Side-chain swaps in a minibinder against an IscR-family regulator

The target is a DNA-binding transcriptional regulator of the IscR family, from Pseudomonadota.

Target sequence: MKSANPLSDALHVMAHLVGQHGPRTSEQLATCLPTHPVVIRRLLAQMHKAGLVRSTRGHGGGSQLARDAATITLHDVYQAIGAPPMVQVGTREGRGGCPIQQLVNQALLESAREAQRLLEQRLQATTLDQLGADFARHLAHHRSLEGHHES

Starting binder sequence: SELADKYADQFRRLLEKGPDEDEIAVAGELAFYDMFDDLGYYGDAFYNILNAFFEEFFDRLEEEDLSDEEKVELIRETLEELEERIEEKANQ

This is the structural model for those sequences.
């Protein structure tokens, strides 16, 4: 279930819903994404809790966007998955109280925080609708490769 | 266990807010997924175990007329059994 980039996975799921008519199940989405249905189900539950998707009644349920893709920012999706740090820098664990190591670590962490703020500002400025045409072309290509020569 | 207690307590706090059935279902789903991630084992064998305990919880939640405290005890027990089964699988 762990993803190397959970925001990328969440955006892929959400972009897939942008071009869809009616609800989609995690199993249906898994045929289009190289991801286990359980991972997709978790992402949809996070989006539902955040009010970005809604479920259709029934076992397994289908999901669809809860509101217009033009009103959902990439930052909304980022927040829905728990706002994991996007910028990380390595710091050395020093012995407690070493002033030089603490100053080096502080400088690196301050730089990472500023980069994180810039990324969040850019995510706030972009909606799923604005991303959707490029994502829809990418997903159509992905489905073609996955479902090539289906009977 | 400490993980099962953590997520059962989060679920209890959600129930105290008077959620509807969809909110309860989503909160229950997330409790299983979040605890599973904290355990740190991945792959189809572990995903299948997770899914089996998730389905057991929701089958009972839907079929039984449980009080809020009974729902909390159900999720705590199911999360503990999931944890034991995952750790057992990891040792094989």
């Amino acid at each position: 279930m762990k993803s190397a980039n959970p925001l990328s996975d969440a955006l892929h799921v959400m972009a897939h819903l942008v071009g869809q008519h009616g609800p989609r199940t995690s199993e249906q989405l898994a045929t289009c994404l190289p991801t286990h249905p359980v991972v997709i189900r978790r992402l949809l539950a996070q989006m539902h809790k955040a009010g970005l998707v809604r479920s259709t009644r029934g076992h397994g349920g289908g999901s669809q966007l809860a509101r217009d893709a033009a009103t959902i920012t990439l930052h909304d999706v980022y927040q829905a998955i728990g706002a994991p740090p996007m910028v990380q820098v390595g710091t050395r664990e020093g012995r407690g109280g070493c002033p030089i190591q603490q100053l080096v670590n502080q400088a690196l962490l301050e730089s990472a925080r500023e980069a994180q703020r810039l990324l969040e500002q850019r995510l706030q400025a972009t909606t799923l609708d604005q991303l959707g045409a490029d994502f829809a072309r990418h997903l159509a290509h992905h489905r073609s490769l996955e479902g090539h020569h289906e009977s | 266990s400490e993980l099962a207690d953590k997520y059962a307590d989060q679920f209890r706090r959600l129930l105290e807010k008077g959620p509807d059935e969809d909110e309860i279902a989503v909160a229950g789903e997330l409790a299983f997924y979040d605890m599973f991630d904290d355990l740190g084992y991945y792959g189809d064998a572990f995903y299948n175990i997770l899914n089996a305990f998730f389905e057991e919880f929701f089958d009972r939640l839907e079929e039984e007329d449980l009080s809020d405290e009974e729902k909390v005890e159900l999720i705590r027990e199911t999360l503990e059994e999931l944890e034991e089964r995952i750790e057992e699988k990891a040792n094989q």

All structures and effects on binding described here are computed predictions, not laboratory measurements.

1. For binding to the target, L30M+Y33F is predicted to be beneficial. Both swaps lie in the binder's second helix. F33 rests against target M1, R41 and R42 as the tyrosine did, suggesting that the hydroxyl is dispensable. M30 only grazes target A45, whereas leucine lay against A45, Q46 and K49. Binder E29 gains a salt bridge to target R41, while binder D34 loses one to target R42. Neither swap can be credited alone, and the candidate becomes the running best.

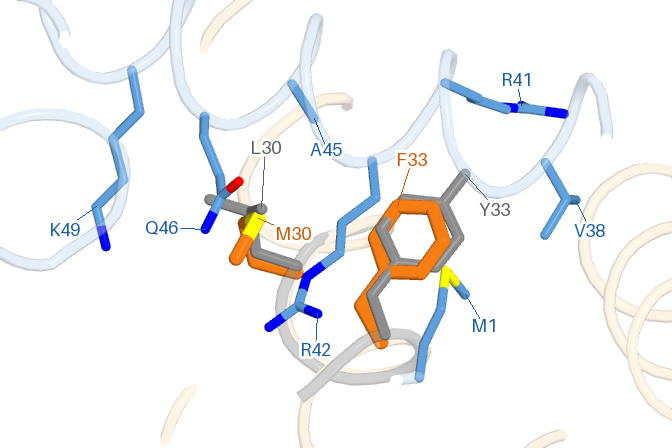
Y33F and L30M beside target M1, V38, R41, R42, A45, Q46 and K49, with old side chains in gray, new ones in orange and target residues in blue. Throughout, dashed lines are the polar contacts of just the one model drawn; the text counts only contacts that most of the models share.

2. The model's output for F33R+F54W is severely impaired binding. No reliable pose emerges, so the new contacts are unknown. In the running best, both phenylalanines touch target R41, from the second and third helices respectively. An arginine at 33 may be repelled by target R41 and R42, and tryptophan may be too bulky at 54. Neither swap is kept.

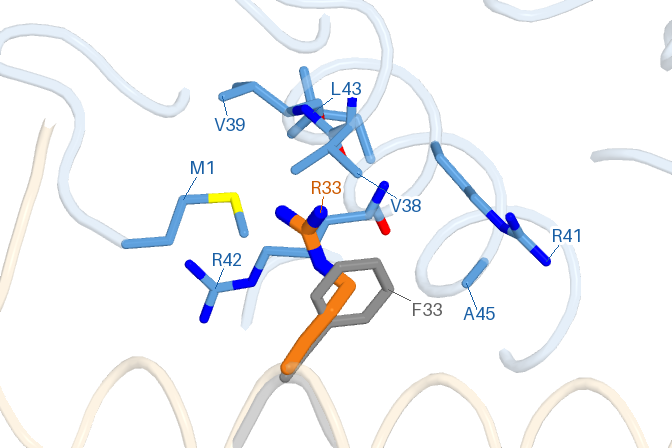
F33R laid onto the earlier design's pose, near target M1, V38, R41, R42 and A45.

3. When introduced into the running best, E29D+Y47D is expected to impair binding. Binder D29 preserves the salt bridge to target R41. In the third helix, D47 still meets target M1, H36 and V38 and hydrogen bonds to the M1 backbone, but lacks the tyrosine's reach to V39. Binder D37 and D44 also lose hold of target M1 and H36, respectively. Trading a ring for a charge beside valines is a plausible cost, and the candidate is dropped.

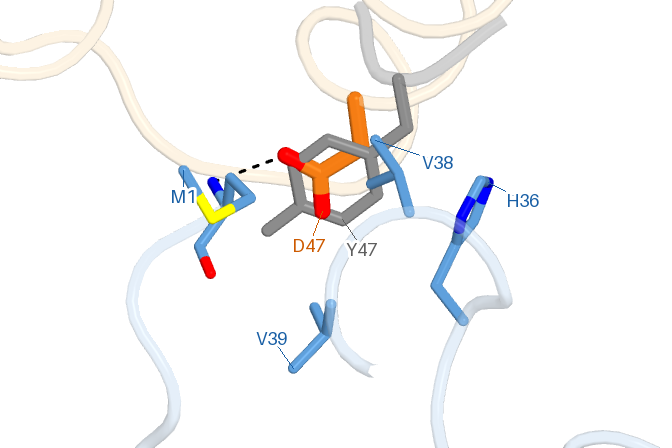
Y47D with target M1, H36, V38 and V39.

4. For predicted binding, Y42M+N51I is detrimental. Binder Y42, in a loop, lies against target M1 and K2, whereas methionine merely brushes K2. In the third helix, I51 stays on target V38 but cannot reproduce the asparagine's hydrogen bond to target R41. Either loss could contribute, and the running best stands.

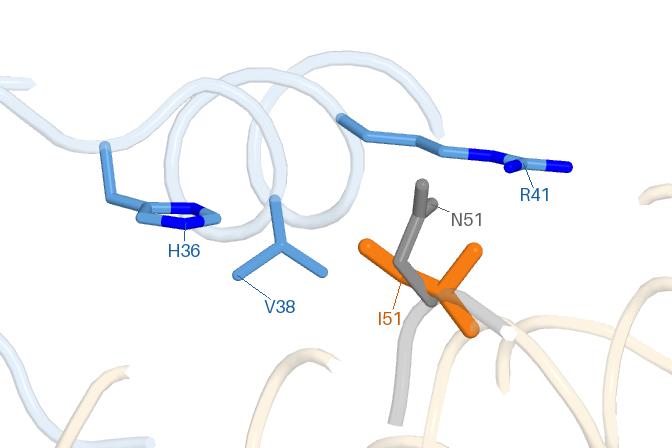
N51I with target H36, V38 and R41.

5. The model returns improved binding for L14E. Neither leucine nor glutamate makes steady contact with the target from this site in the first helix, although binder E29 now also leans on target R41. Added negative charge may suit the basic target surface, but the direct contacts do not explain the gain. The swap is carried forward.

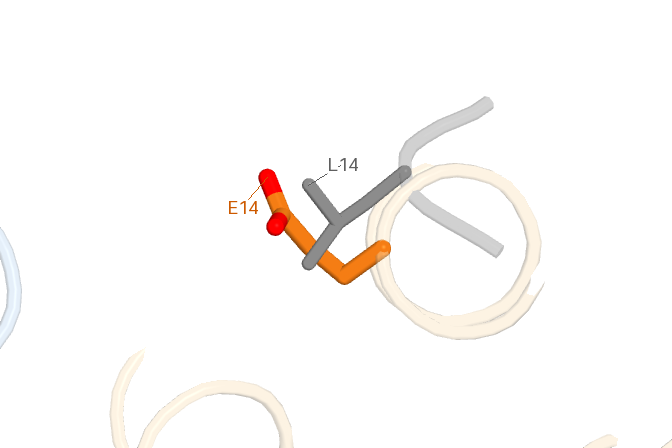
L14E, with no target residue close enough to be drawn.

6. When made in the running best, E55D has essentially no effect on predicted binding. Neither acid engages the target steadily from this position in the third helix, and the charge is conserved. Binder Y42 picks up contact with target M1 and K2 without evident benefit. The running best retains E55.

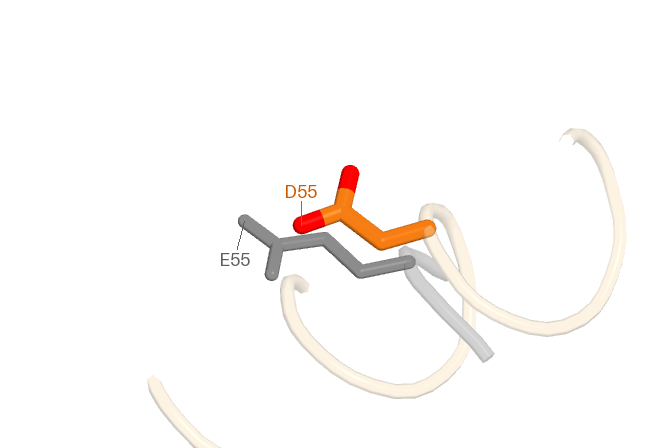
E55D, with no target residue near enough to appear.

7. For binding to the target, D44Y+L50M is computed to be detrimental. Both sites are in the third helix. Y44 keeps the aspartate's contact with target H36, adds a hydrogen bond to its backbone and reaches target M1. However, M50 only skims target V38, where leucine sat closely, and binder F36 parts from target M1. Looser hydrophobic packing may outweigh the additions, and both swaps are discarded.

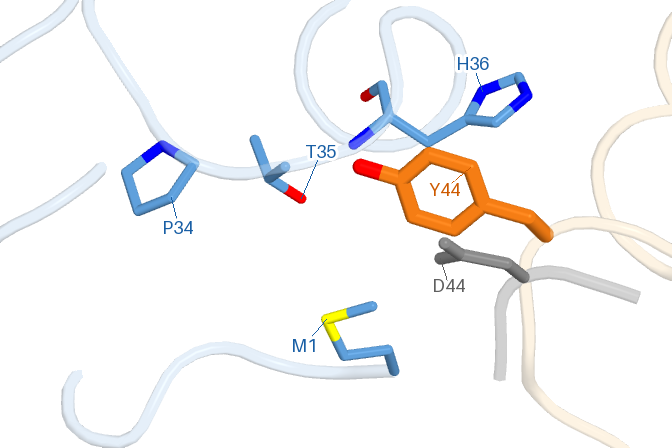
D44Y with target M1, P34, T35 and H36.

8. The prediction for V26H is impaired binding. In the second helix, valine rests on target H48, while the larger histidine also reaches target A45 and K49. Elsewhere, binder E29 loses its packing against target R41, and binder E55 approaches the like charge of target E27. The ring may nudge the binder into a poorer position, so broader contact need not mean a better fit. V26 stays.

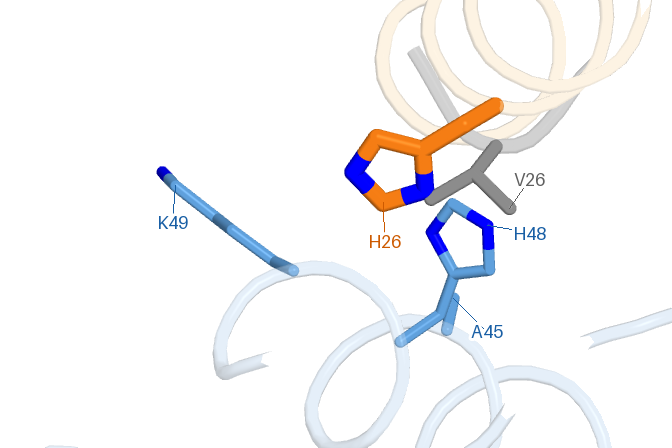
V26H with target A45, H48 and K49.

9. When introduced into this binder, V26Q weakens predicted binding. Glutamine keeps the valine's contact with target H48 and adds hydrogen bonds to that residue and the target A45 backbone, but binder M30 comes away from A45. Taken with histidine, this suggests that position 26 suits a compact, nonpolar side chain better than a larger, polar one. The running best is unchanged.

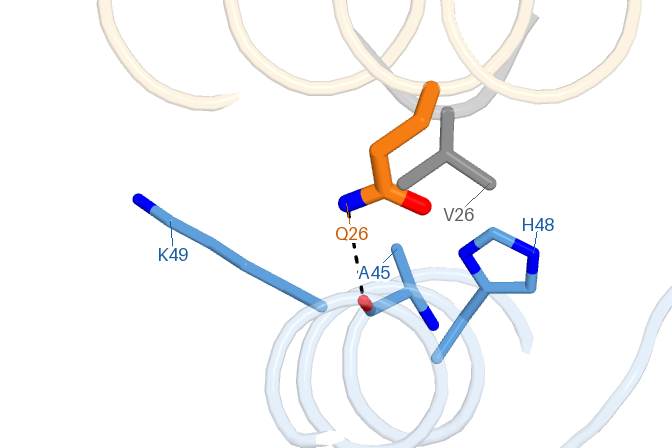
V26Q with target A45, H48 and K49.

10. For modelled binding, F54I+E55D is beneficial. In the third helix, I54 gives up the phenylalanine's contact with target V38 but remains against target R41, with which binder D55 now forms a salt bridge. Because E55D alone is neutral in candidate 6, the gain appears to need F54I, perhaps because the smaller side chain lets the arginine reach the aspartate. Both swaps enter the running best.

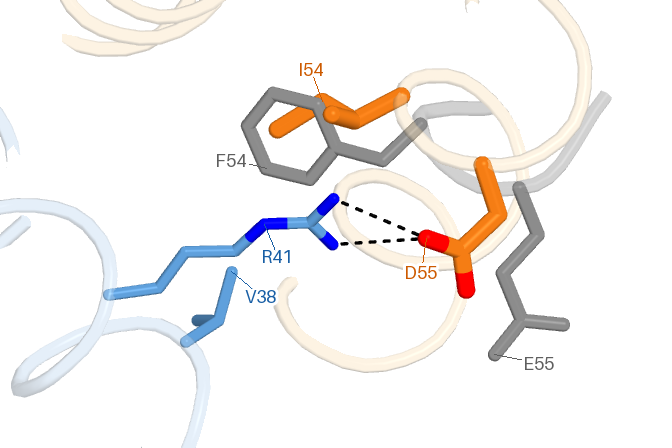
F54I and E55D with target V38 and R41.

11. The model's output for D22L+E29T is impaired binding. Both swaps are in the second helix, where residue 22 only brushes the target around H48 and S55 before and after. T29 touches target A45 but forfeits the glutamate's salt bridge to target R41, and binder F33 slips off target M1 and R41. The missing charge pair seems the likelier cause. The candidate is set aside.

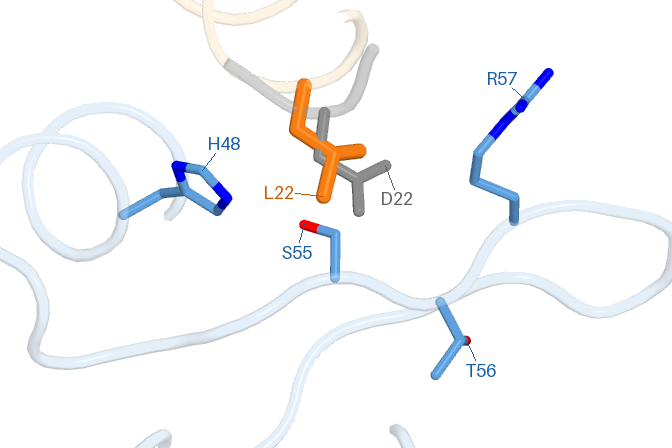
D22L with target H48, S55, T56 and R57.

12. When added to the running best, E23R+D37L is predicted to impair binding severely. Residue 23, in the second helix, has no steady target contact in either form. Further along, D37 pairs with target R42 and hydrogen bonds to the target M1 backbone, whereas leucine can do neither and scarcely reaches R42. That loss probably dominates, though extra positive charge at 23 may also be unwelcome near a basic surface. Neither swap is retained.

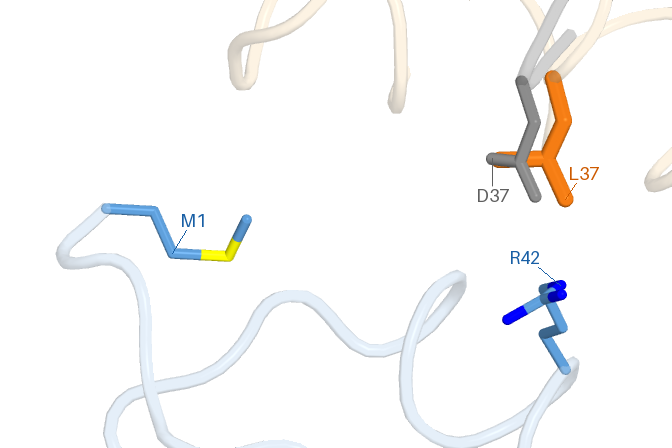
D37L with target M1 and R42.

13. For binding to the target, N51R+E62D is predicted to be roughly neutral. In the third helix, D62 maintains the glutamate's salt bridge to target R57. Binder R51 stays against target V38 but loses the hydrogen bond to target R41, which also parts from binder I54. That hydrogen bond therefore seems dispensable in this setting. The running best remains as it is.

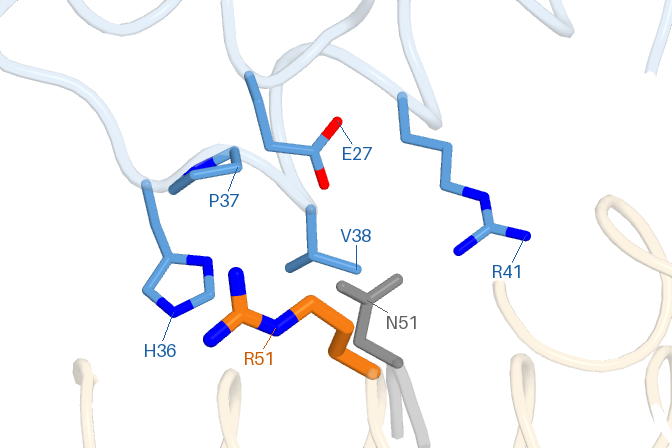
N51R with target E27, H36, P37, V38 and R41.

14. The model gives greatly impaired binding for L50F+N51E. Of these neighbours in the third helix, F50 keeps the leucine's contact with target V38 and adds target M1. E51 leaves both target V38 and R41 and only grazes H36. Unlike isoleucine and arginine at 51, glutamate thus abandons the valine, which may matter, although crowding by F50 cannot be excluded. The candidate is dropped.

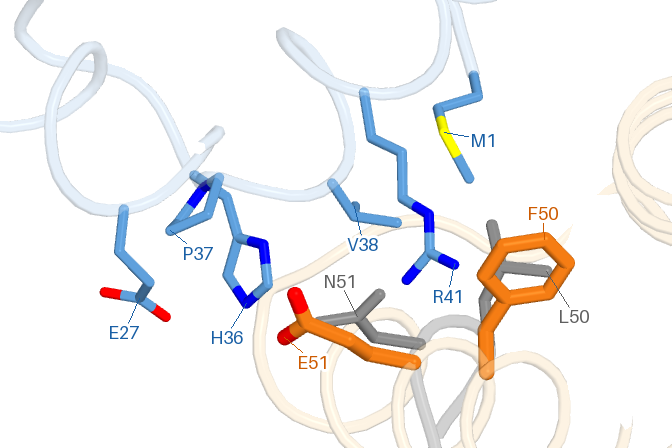
N51E and L50F with target M1, E27, H36, P37, V38 and R41.

15. When introduced together, D22L+F58S leaves predicted binding about the same. L22 settles against target S55, on a strand that the aspartate only brushed. In the third helix, S58 loses the phenylalanine's contact with target R57 and lightly touches target R41. The changes may offset each other, or both may matter little. Neither is carried forward.

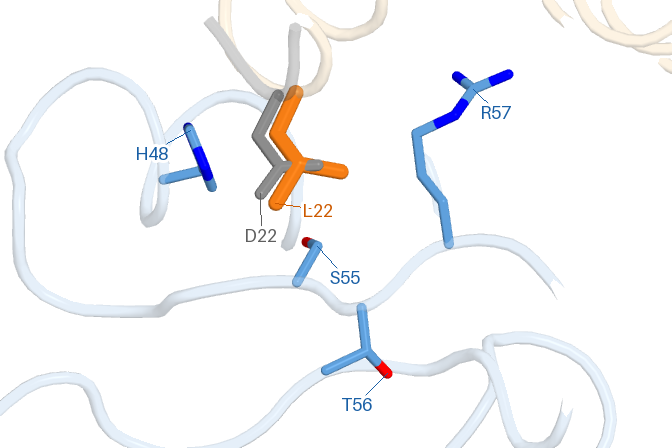
D22L with target H48, S55, T56 and R57.

16. For computed binding, I54Q is detrimental. Glutamine hydrogen bonds to target R41 where isoleucine packed against it, and binder E29 and D55 both lose their salt bridges to that arginine. A nonpolar neighbour of suitable size may hold R41 where the acids can reach it, a role the new hydrogen bond apparently cannot replace. I54 stays.

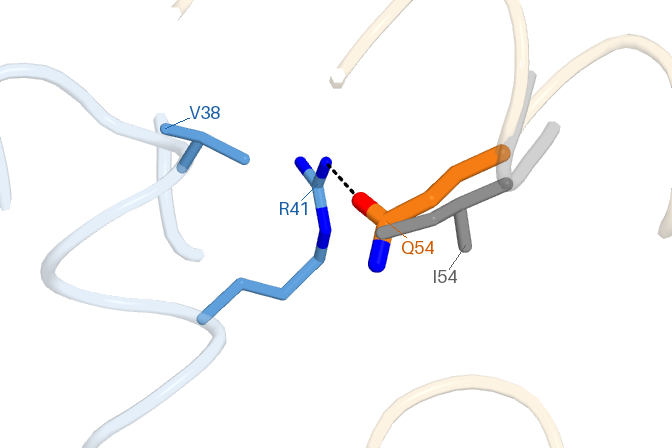
I54Q with target V38 and R41.

17. The prediction for E23Y+I54W is severely impaired binding. Y23 makes glancing contact with target H48 and K49, where glutamate had no steady partner. W54 still lies against target R41, but the salt bridge from binder E29 to that arginine disappears. Both candidates containing W54 fare very poorly, which points to excess bulk, although neither isolates the swap. The running best stands.

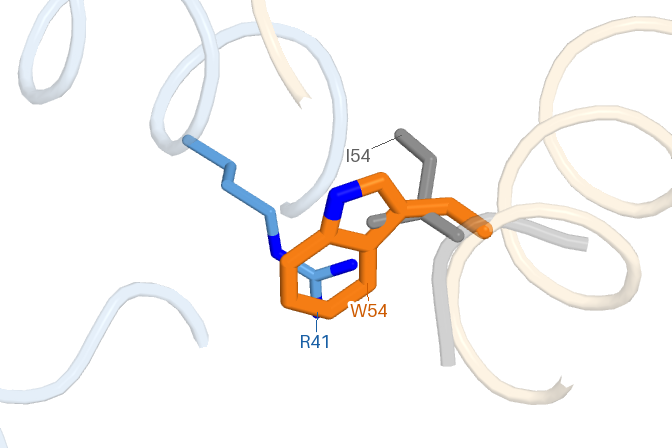
I54W with target R41.

18. When introduced into the running best, M30L+F58L is expected to improve binding. The restored L30 adds target K49 to the methionine's contacts with target A45 and Q46, and binder E14 gains a salt bridge to the same lysine, despite the nearby positive charge of binder K17. L58 rests on target R57 as phenylalanine did and adds a hydrogen bond to it through its own backbone. Either swap may be responsible, and both are kept.

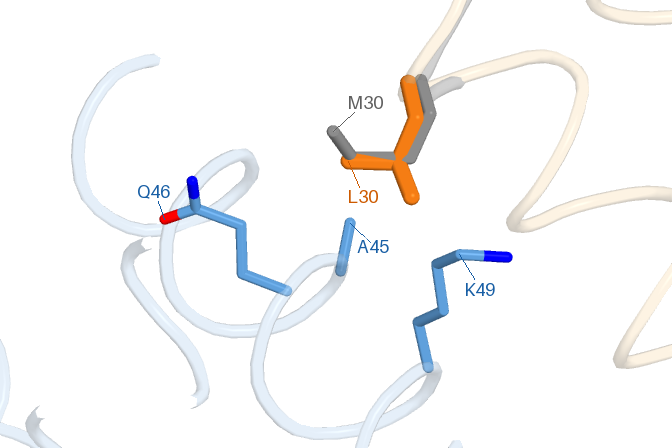
M30L with target A45, Q46 and K49.

Candidate 18 is the best overall. It differs from the start by L14E+Y33F+F54I+E55D+F58L and is predicted to bind far better, with a confidently modelled interface.

Final binder sequence: SELADKYADQFRRELEKGPDEDEIAVAGELAFFDMFDDLGYYGDAFYNILNAFIDEFLDRLEEEDLSDEEKVELIRETLEELEERIEEKANQ

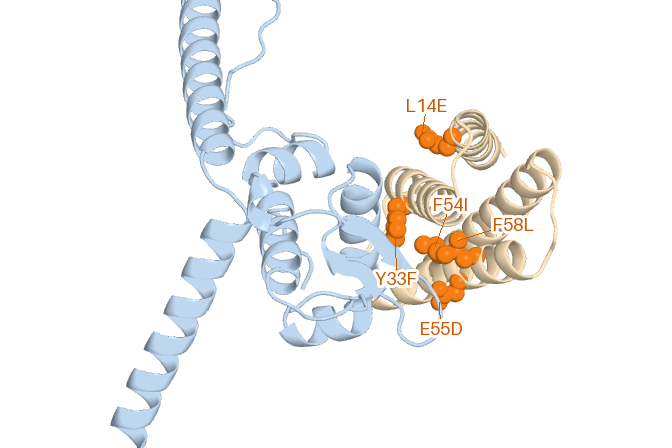
The whole final complex, with the target in pale blue, the binder in pale orange and the side chains that differ from the start as orange spheres.

Against this target, the predictions favor a binder that meets basic residues with acids set around a nonpolar centre. Binder E29 and D55 pair with target R41, binder D37 with target R42, binder D59 and E62 with target R57, and binder E14 with target K49. Among these, the binder's aromatic F33 covers target V38, R41 and R42, and its Y47 covers target H36, V38 and V39, with binder L50 and N51 also enclosing V38. Aliphatic side chains of modest size complete the fit: binder V26 and L30 along the target helix from A45 to K49, binder I54 against target R41, and binder L58, at an apparently more tolerant site, against target R57.

Single swaps argue most directly against larger polar residues at binder position 26 and glutamine at 54, even when they add hydrogen bonds. Paired swaps suggest, less certainly, avoiding tryptophan at 54, arginine at 33, acids at 47 or 51, and removal of the acids at 29 or 37. Above all, the predictions favor side chains that pack closely while preserving the salt bridges from these acids to target R41 and R42.